# Designing a Minibinder for a DUF2132 Protein, One Replacement at a Time

Our target is a DUF2132 domain-containing protein from Gammaproteobacteria; the sequence below may be one domain of it. The binder is a 65-residue minibinder made of three helices. All structures here are computed models, and every change in binding is a model's estimate from predicted interfaces, not a laboratory measurement.

The target sequence is: MTAHISKDPLHGVTLEMQVNALVDRFGWVELGKLININCFKSDPSVKSSLKFLRRTPWARAEVEALYLDSLDDAAPVTPDDSAADPWANSRKNKS

The starting binder sequence is: SPPPRAELRSALDNLRFLAENYVKYVRMGRGAEKLAATFRRRFDALARWLRENGVSTSRIERIVQ

The predicted pose of the binder on its target:
């Protein structure tokens, strides 16, 4: 074993590998429902998706987030109240 | 160095999408709680990125009203 164990699940995982894994797991139709990116909805392909994602940081982050979630069934979600919370007075959040 | 206006506009459209899906899956309840939490986390991260790039807090709050 290495003395330097990485816990980074993205280590060695290219953006292309993330997209392929998501498409294999969800298919293009369901993926387009989970991430609002036009290239997942209109004539989807891995090639066109990678072109857009490489130049669009927020979209790349969305793909990474979904990919990480797909790896971890029990992934902890920690809602953080440390910054201004736009949901604090939202009628949508109060039930 | 700041993102183009068109990128900020598309990010705001995505923020609204994340908010709508969060509400949708919260309302579903049964078996959708983990998915709802994923949309909320993505919303919070994108909202932070938008604030760092000059989008006002009040603009973001209007998305969830």
């Amino acid at each position: 074993m290495t003395a330097h164990i990485s816990k980074d699940p993205l280590h060695g995982v290219t953006l292309e590998m993330q997209v392929n894994a998501l498409v294999d797991r969800f298919g293009w139709v369901e993926l387009g429902k989970l991430i609002n990116i036009n290239c997942f909805k209109s004539d989807p392909s891995v090639k066109s998706s990678l072109k857009f994602l490489r130049r669009t940081p927020w979209a790349r982050a969305e793909v990474e987030a979904l990919y990480l979630d797909s790896l971890d069934d029990a992934a902890p979600v920690t809602p953080d109240d440390s910054a201004a919370d736009p949901w604090a007075n939202s009628r949508k959040n109060k039930s | 160095s700041p993102p183009p206006r068109a990128e900020l506009r598309s990010a705001l459209d995505n923020l609204r999408f994340l908010a709508e899906n969060y509400v949708k899956y919260v309302r579903m309840g049964r078996g959708a709680e983990k998915l709802a939490a994923t949309f909320r986390r993505r919303f919070d991260a994108l909202a932070r990125w938008l604030r760092e790039n000059g989008v006002s807090t009040s603009r973001i709050e209007r998305i969830v009203q």

In the starting model, binder helix 1 lays Glu7, Ala11 and Asn14 against the target's Trp58, while Phe17 covers target residues Leu34, Ile35 and Asn36. In helix 2, Arg42 pairs with the target's Glu62, Arg40 pairs with Asp85, and Phe43 rests on Pro86 and Trp87. Helix 3 adds Val64, also against Trp87. The target surface thus mixes aromatic patches with acidic residues.

Each mutant is built from the template, meaning the best design so far, and replaces it only if it is predicted to do better.

## Asn14→Lys

Asn14→Lys is expected to weaken binding, and by a large margin. In the template, Asn14 in helix 1 touches the target's Trp58 and hydrogen-bonds to Glu62. With Lys14 the model no longer settles on a reliable placement. A positive charge might seem welcome near Glu62, so charge alone doesn't explain the loss; lysine's greater length may be the trouble. The template stays as it was.

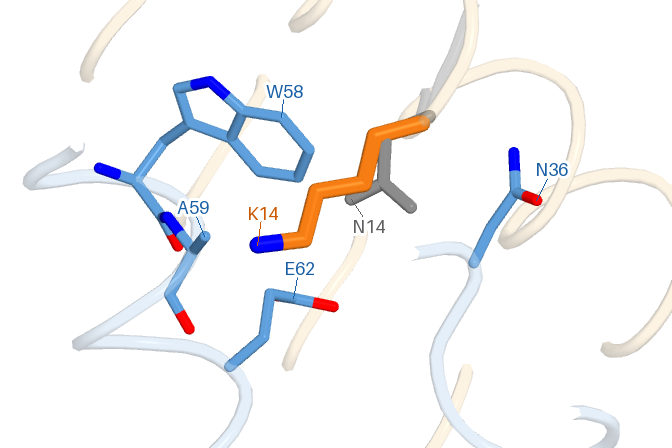
Asn14→Lys, with the mutant laid onto the earlier design's pose: old side chain gray, new one orange, and target residues Asn36, Trp58 and Glu62 among those in blue. Here and below, any dashes link polar atoms that lie close in one sampled model; the discussion ignores those that don't recur across predictions.

## Leu18→Ser/Lys34→Arg/Ala37→Gln

Let's talk about Leu18→Ser/Lys34→Arg/Ala37→Gln. The model predicts that this trio hurts binding to the target badly. Beforehand, Leu18 only grazes the target's Glu62, Lys34 lightly touches Asp73 and Ala74, and Ala37 sits against Val77. The mutant has no trustworthy pose. Polar Gln37 may suit the nonpolar Val77 less well than alanine, but the three replacements can't be separated. The template is unchanged.

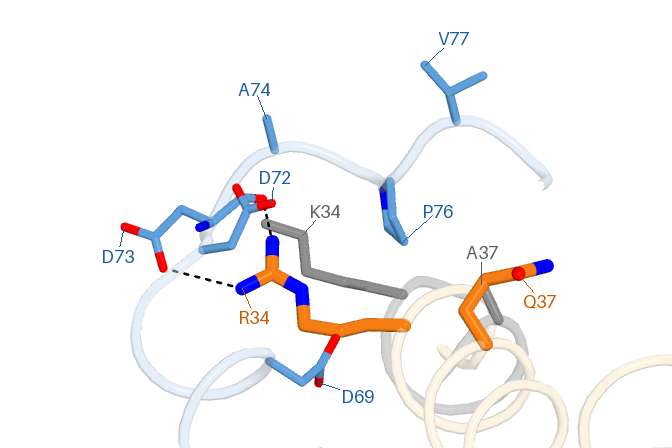
Lys34→Arg and Ala37→Gln beside target residues Asp73, Ala74 and Val77.

## Phe17→Ser

The effect of Phe17→Ser on binding is predicted to be positive, and large. Phe17, in helix 1, covers the target's Leu34, Ile35 and Asn36. Ser17 gives up most of that surface but hydrogen-bonds to Asn36. The pose shifts, and other binder residues gain hydrogen bonds: Glu7 to Trp58, Asn14 to the backbone of Asn36, and Asn21 to the backbone of Lys33. A small, polar side chain probably suits polar Asn36 and lets the helix settle differently. This mutant becomes the template.

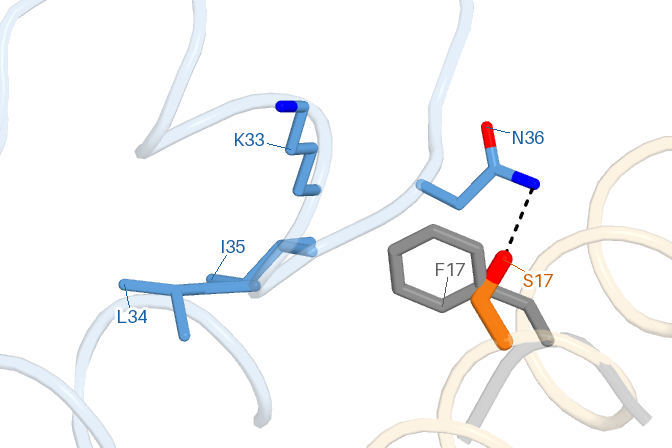
Phe17→Ser beside target residues Lys33, Leu34, Ile35 and Asn36.

## Val64→Ala

The Val64→Ala variant's engagement with the target likely fades, and severely. In the template, Val64 in helix 3 rests against the target's Trp87. Alanine is still nonpolar but smaller, and the model loses its confident pose. The likely reason is lost hydrophobic surface against the tryptophan. The template keeps Val64.

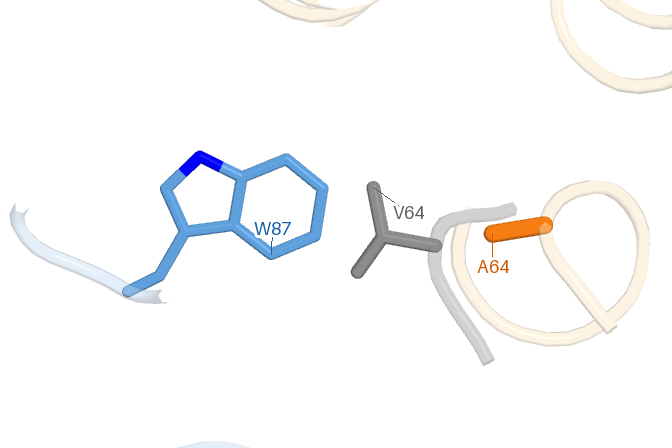
Val64→Ala beside the target's Trp87.

## Asp13→Glu/Ser17→Leu/Ala19→Glu

Asp13→Glu/Ser17→Leu/Ala19→Glu is expected to weaken binding greatly. All three positions lie in helix 1. Asp13 just brushes the target's Asn36, Ser17 hydrogen-bonds to that same asparagine, and Ala19 sits on Trp87. None keeps a dependable contact in the mutant. Leucine can't replace serine's hydrogen bond, which may contribute, though the blame can't be divided among the three. The template is retained.

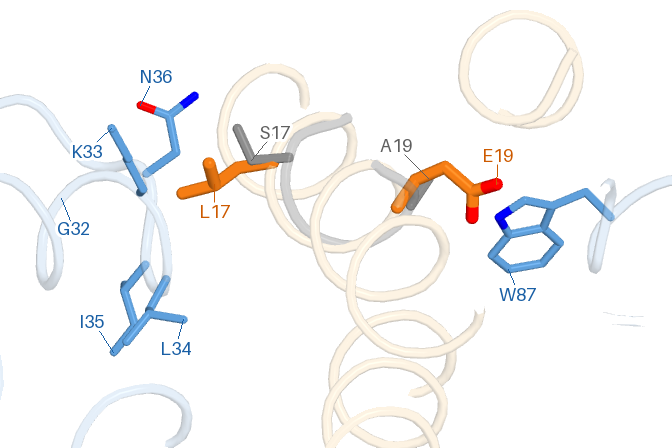
Ser17→Leu and Ala19→Glu, with the mutant laid onto the earlier design's pose, near target residues Asn36 and Trp87.

## Glu7→Pro/Trp49→Leu/Val64→Ala

Let's talk about Glu7→Pro/Trp49→Leu/Val64→Ala. It is predicted to hurt binding to the target, again by a wide margin. Glu7 touches the target's Thr56 and Trp58 and hydrogen-bonds to Trp58; binder Trp49 also rests on Trp58; Val64 covers Trp87. No reliable pose remains. Val64→Ala alone was already predicted to be very costly, so this mutant says little about the other two replacements. The template carries on.

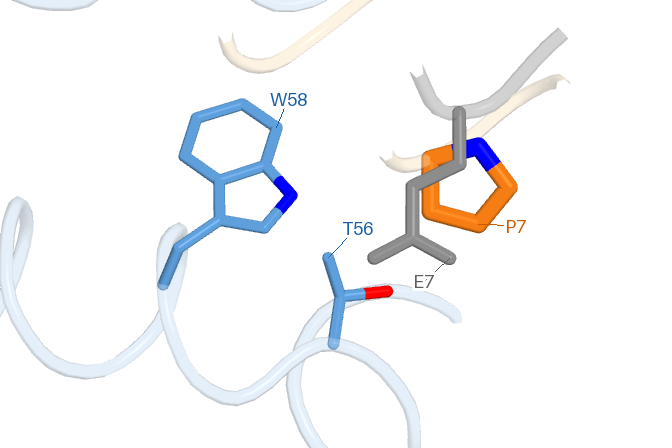
Glu7→Pro beside target residues Thr56 and Trp58.

## Phe43→Tyr

The effect of Phe43→Tyr on binding is predicted to be strongly negative. Phe43, in helix 2, lies against the target's Trp87. Tyrosine keeps the aromatic ring and adds a hydroxyl, yet the pose becomes unreliable. Perhaps that polar group is poorly accommodated in a hydrophobic contact; the model's contacts don't settle the matter. Phe43 stays in the template.

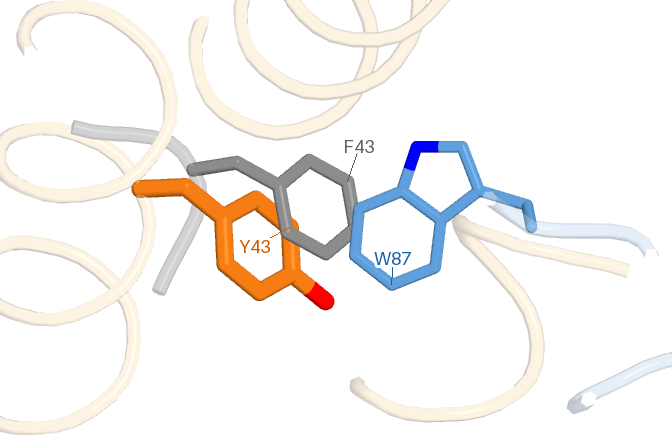
Phe43→Tyr beside the target's Trp87.

## Glu7→Leu/Glu33→Leu/Val64→Thr

The Glu7→Leu/Glu33→Leu/Val64→Thr variant's engagement with the target likely fades, by a large amount. In the template, Glu7 hydrogen-bonds to the target's Trp58, Glu33 touches Val77, and Val64 covers Trp87. The mutant has no confident placement. Leucine removes the hydrogen-bonding group at position 7, and threonine puts a polar group at 64; either could matter, and the trial can't say which does. The template remains.

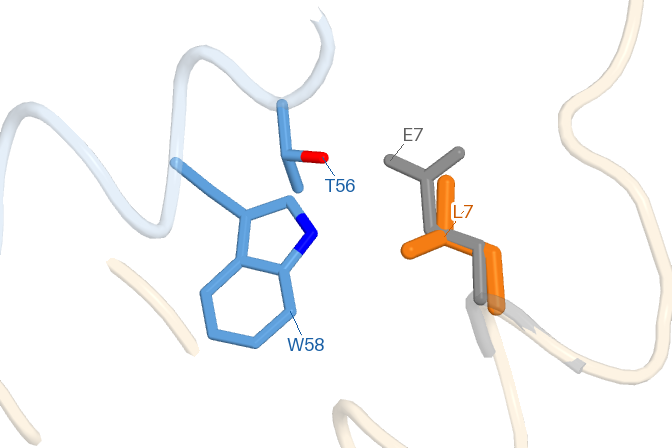
Glu7→Leu, with the mutant laid onto the earlier design's pose, beside target residues Thr56 and Trp58.

## Ser10→Ala/Lys24→Arg/Thr38→Ala

Ser10→Ala/Lys24→Arg/Thr38→Ala is expected to improve binding, and by a large margin. Position 10 touches the target's Trp58 both before and after. Position 24 has no steady contact in either model. Thr38 hydrogen-bonds to Asp69, whereas Ala38 scarcely reaches it. The pose shifts: Arg40 gains a salt bridge with the target's Asp85, while Glu33 leaves Val77. The new salt bridge may outweigh the lost hydrogen bond, but no single replacement earns the credit. This mutant is the new template.

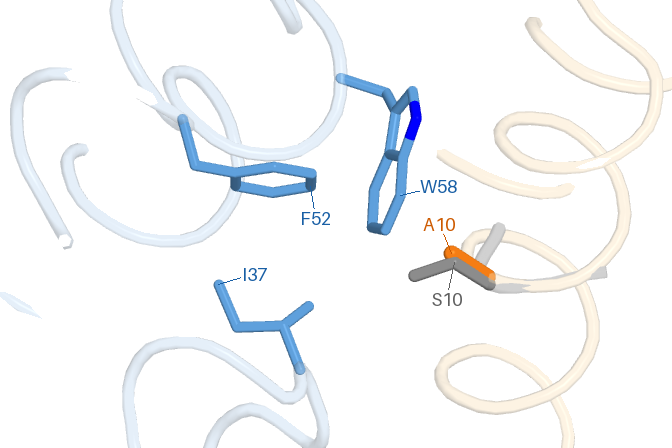
Ser10→Ala beside target residues Ile37, Phe52 and Trp58.

## Arg27→Val/Arg41→Lys/Trp49→Phe

Let's talk about Arg27→Val/Arg41→Lys/Trp49→Phe. By the model's estimate, it hurts binding to the target severely. Position 27 has no steady contact before or after. Arg41 forms a salt bridge with the target's Asp69; Lys41, though also positive, makes no steady contact. Phe49 still touches Trp58, as Trp49 did. The pose shifts and Asn14 gains contact with Asn36. Losing the salt bridge is a plausible cause, but not an isolated one. The template holds.

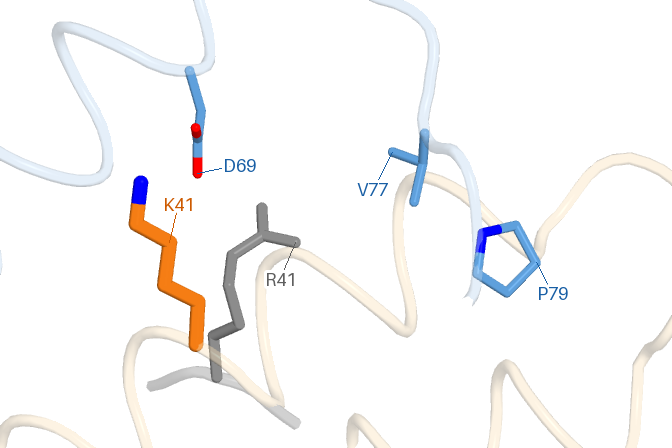
Arg41→Lys beside target residues Asp69, Val77 and Pro79.

## Val26→Ala

The effect of Val26→Ala on binding is predicted to be neutral. In the template, Val26 only skims the target's Lys92, and Ala26 has no steady contact. The pose shifts somewhat. With so little contact to lose, a small effect is unsurprising. The template keeps valine.

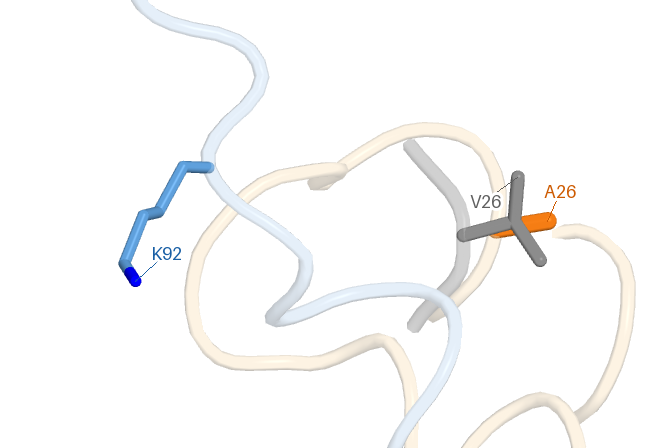
Val26→Ala beside the target's Lys92.

## Ser17→Tyr/Val23→Ala/Arg40→Ser

The Ser17→Tyr/Val23→Ala/Arg40→Ser variant's engagement with the target likely fades dramatically. Ser17 hydrogen-bonds to the target's Asn36, Val23 rests on Trp87, and Arg40 touches Trp87 and pairs with Asp85. The mutant loses its reliable pose. Serine at position 40 can't supply arginine's positive charge, which may be part of the problem, but the three effects are entangled. The template is unaltered.

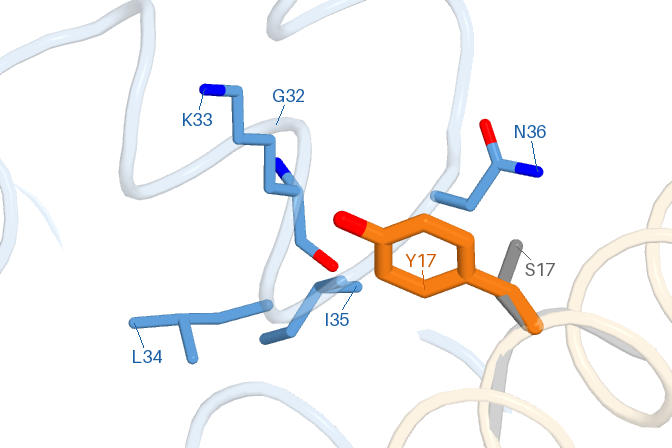
Ser17→Tyr, with the mutant laid onto the earlier design's pose, near target residues Lys33, Leu34 and Asn36.

## Asn14→Thr/Arg42→Ala

Asn14→Thr/Arg42→Ala is expected to weaken binding substantially. Asn14 hydrogen-bonds to the target's Glu62 and to the backbone of Asn36. Arg42 pairs with Glu62 too, and hydrogen-bonds to the backbone of Leu34. No confident pose survives. Alanine removes the charge facing Glu62, a likely cost, though this pair alone can't assign it. The template stands.

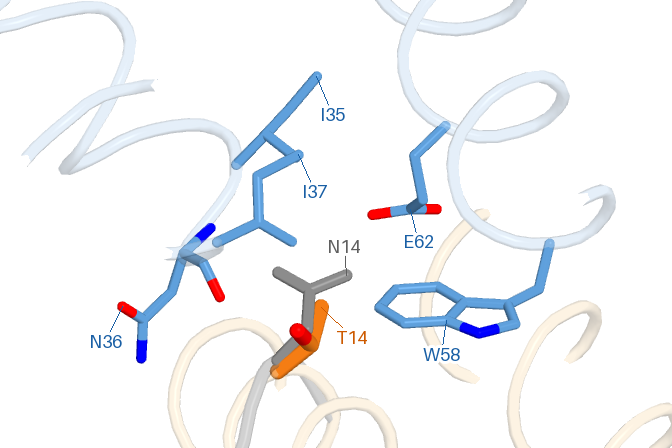
Asn14→Thr, with the mutant laid onto the earlier design's pose, near target residues Asn36, Trp58 and Glu62.

## Arg42→Ser

Let's talk about Arg42→Ser. It is predicted to hurt binding to the target, and heavily. Here position 42 is tested alone: the template's arginine pairs with the target's Glu62, touches Ala65 and hydrogen-bonds to the backbone of Leu34. Serine is short and uncharged, so it can't replace the salt bridge, and the pose is no longer dependable. Arg42 remains in the template.

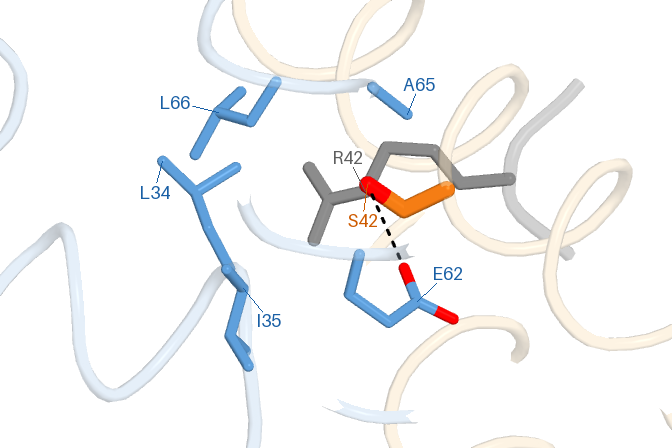
Arg42→Ser beside target residues Leu34, Glu62 and Ala65.

## Glu33→Ala/Leu35→Glu

The effect of Glu33→Ala/Leu35→Glu on binding is predicted to be positive, a clear gain. Neither original residue has a steady target contact. Ala33 has none either, and Glu35 ends up near the target's Asp73, where like charges should repel. The pose shifts: Asn14 gains contact with Asn36, while Arg40 loses its salt bridge with Asp85. These contacts don't really explain the improvement. The mutant nevertheless becomes the template.

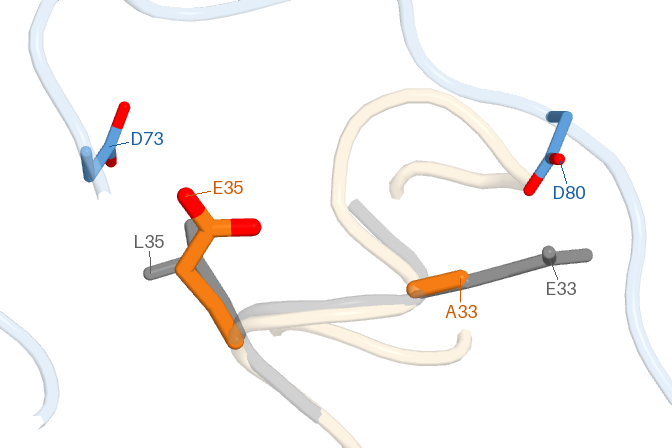
Glu33→Ala and Leu35→Glu, with the old binder laid onto the new pose, near target residues Asp73 and Asp80.

## Tyr22→His/Glu35→Pro

The Tyr22→His/Glu35→Pro variant's engagement with the target likely remains steady. Tyr22 rests on the target's Pro86 and Trp87, and His22 loses both. Pro35, however, touches Ala74, Ala75 and Pro76, away from the like-charge clash. The pose shifts: Ser17 regains its hydrogen bond to Asn36, Tyr25 reaches Pro76 and the backbone of Val77, and Asn14 leaves Asn36. Gains and losses may roughly cancel. The template is kept.

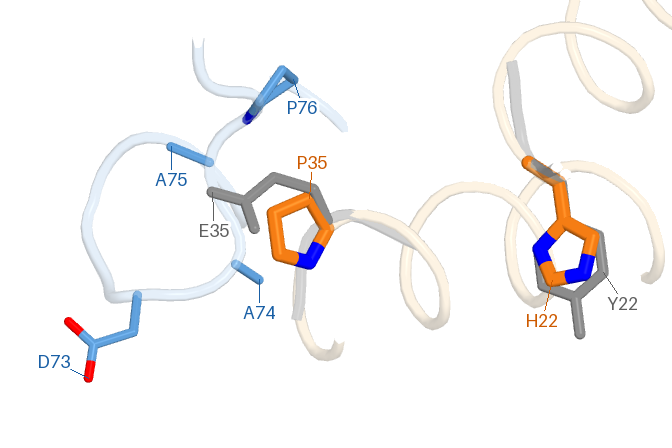
Tyr22→His and Glu35→Pro, with the old binder laid onto the new pose, near target residues Asp73, Ala74, Ala75 and Pro76.

## The best design

The best design overall is the Glu33→Ala/Leu35→Glu mutant, which also carries Phe17→Ser and Ser10→Ala/Lys24→Arg/Thr38→Ala. It is predicted to bind far better than the starting design, with a confident modelled interface.

The final binder sequence is: SPPPRAELRAALDNLRSLAENYVRYVRMGRGAAKEAAAFRRRFDALARWLRENGVSTSRIERIVQ

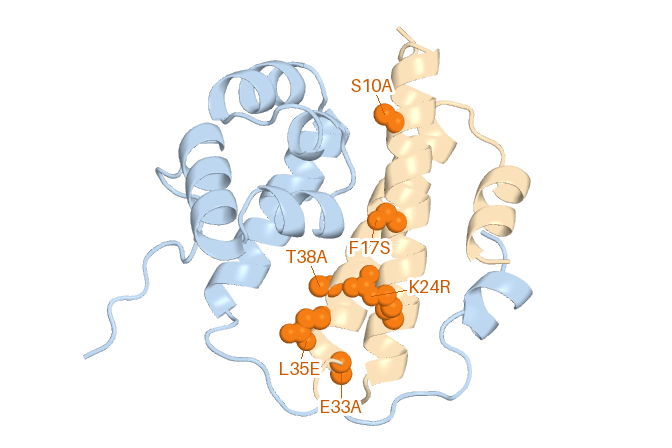
The whole final complex, with the target in pale blue, the binder in pale orange, and side chains that differ from the start as orange spheres.

## What this target wants from a binder

The predictions favor hydrophobic side chains against the target's Trp87. Val64 and Phe43 have the clearest support, since Val64→Ala and Phe43→Tyr each fail alone. Tyr22 and Val23 also touch Trp87, but were only changed alongside other residues.

Facing the target's Glu62, the predictions favor arginine at position 42, whose replacement by serine is costly on its own. Arg41, near Asp69, is a probable second anchor. Positive charge is no universal remedy, though: Asn14→Lys fails, and asparagine is the best residue tried there.

Near the target's Asn36, small, polar Ser17 is favored over phenylalanine. Leucine and tyrosine also fared badly there, though only in combinations. Around Trp58, Ala10, Ala11, Glu7 and Trp49 form the modelled contact, but their individual contributions remain untested.

What to avoid, then, is trimming the hydrophobic contacts on Trp87, removing the charge at position 42, or putting bulk at position 17. Position 26 looks tolerant. Position 35 remains puzzling: glutamate arrived with a predicted gain despite sitting near Asp73, so its role is best left open.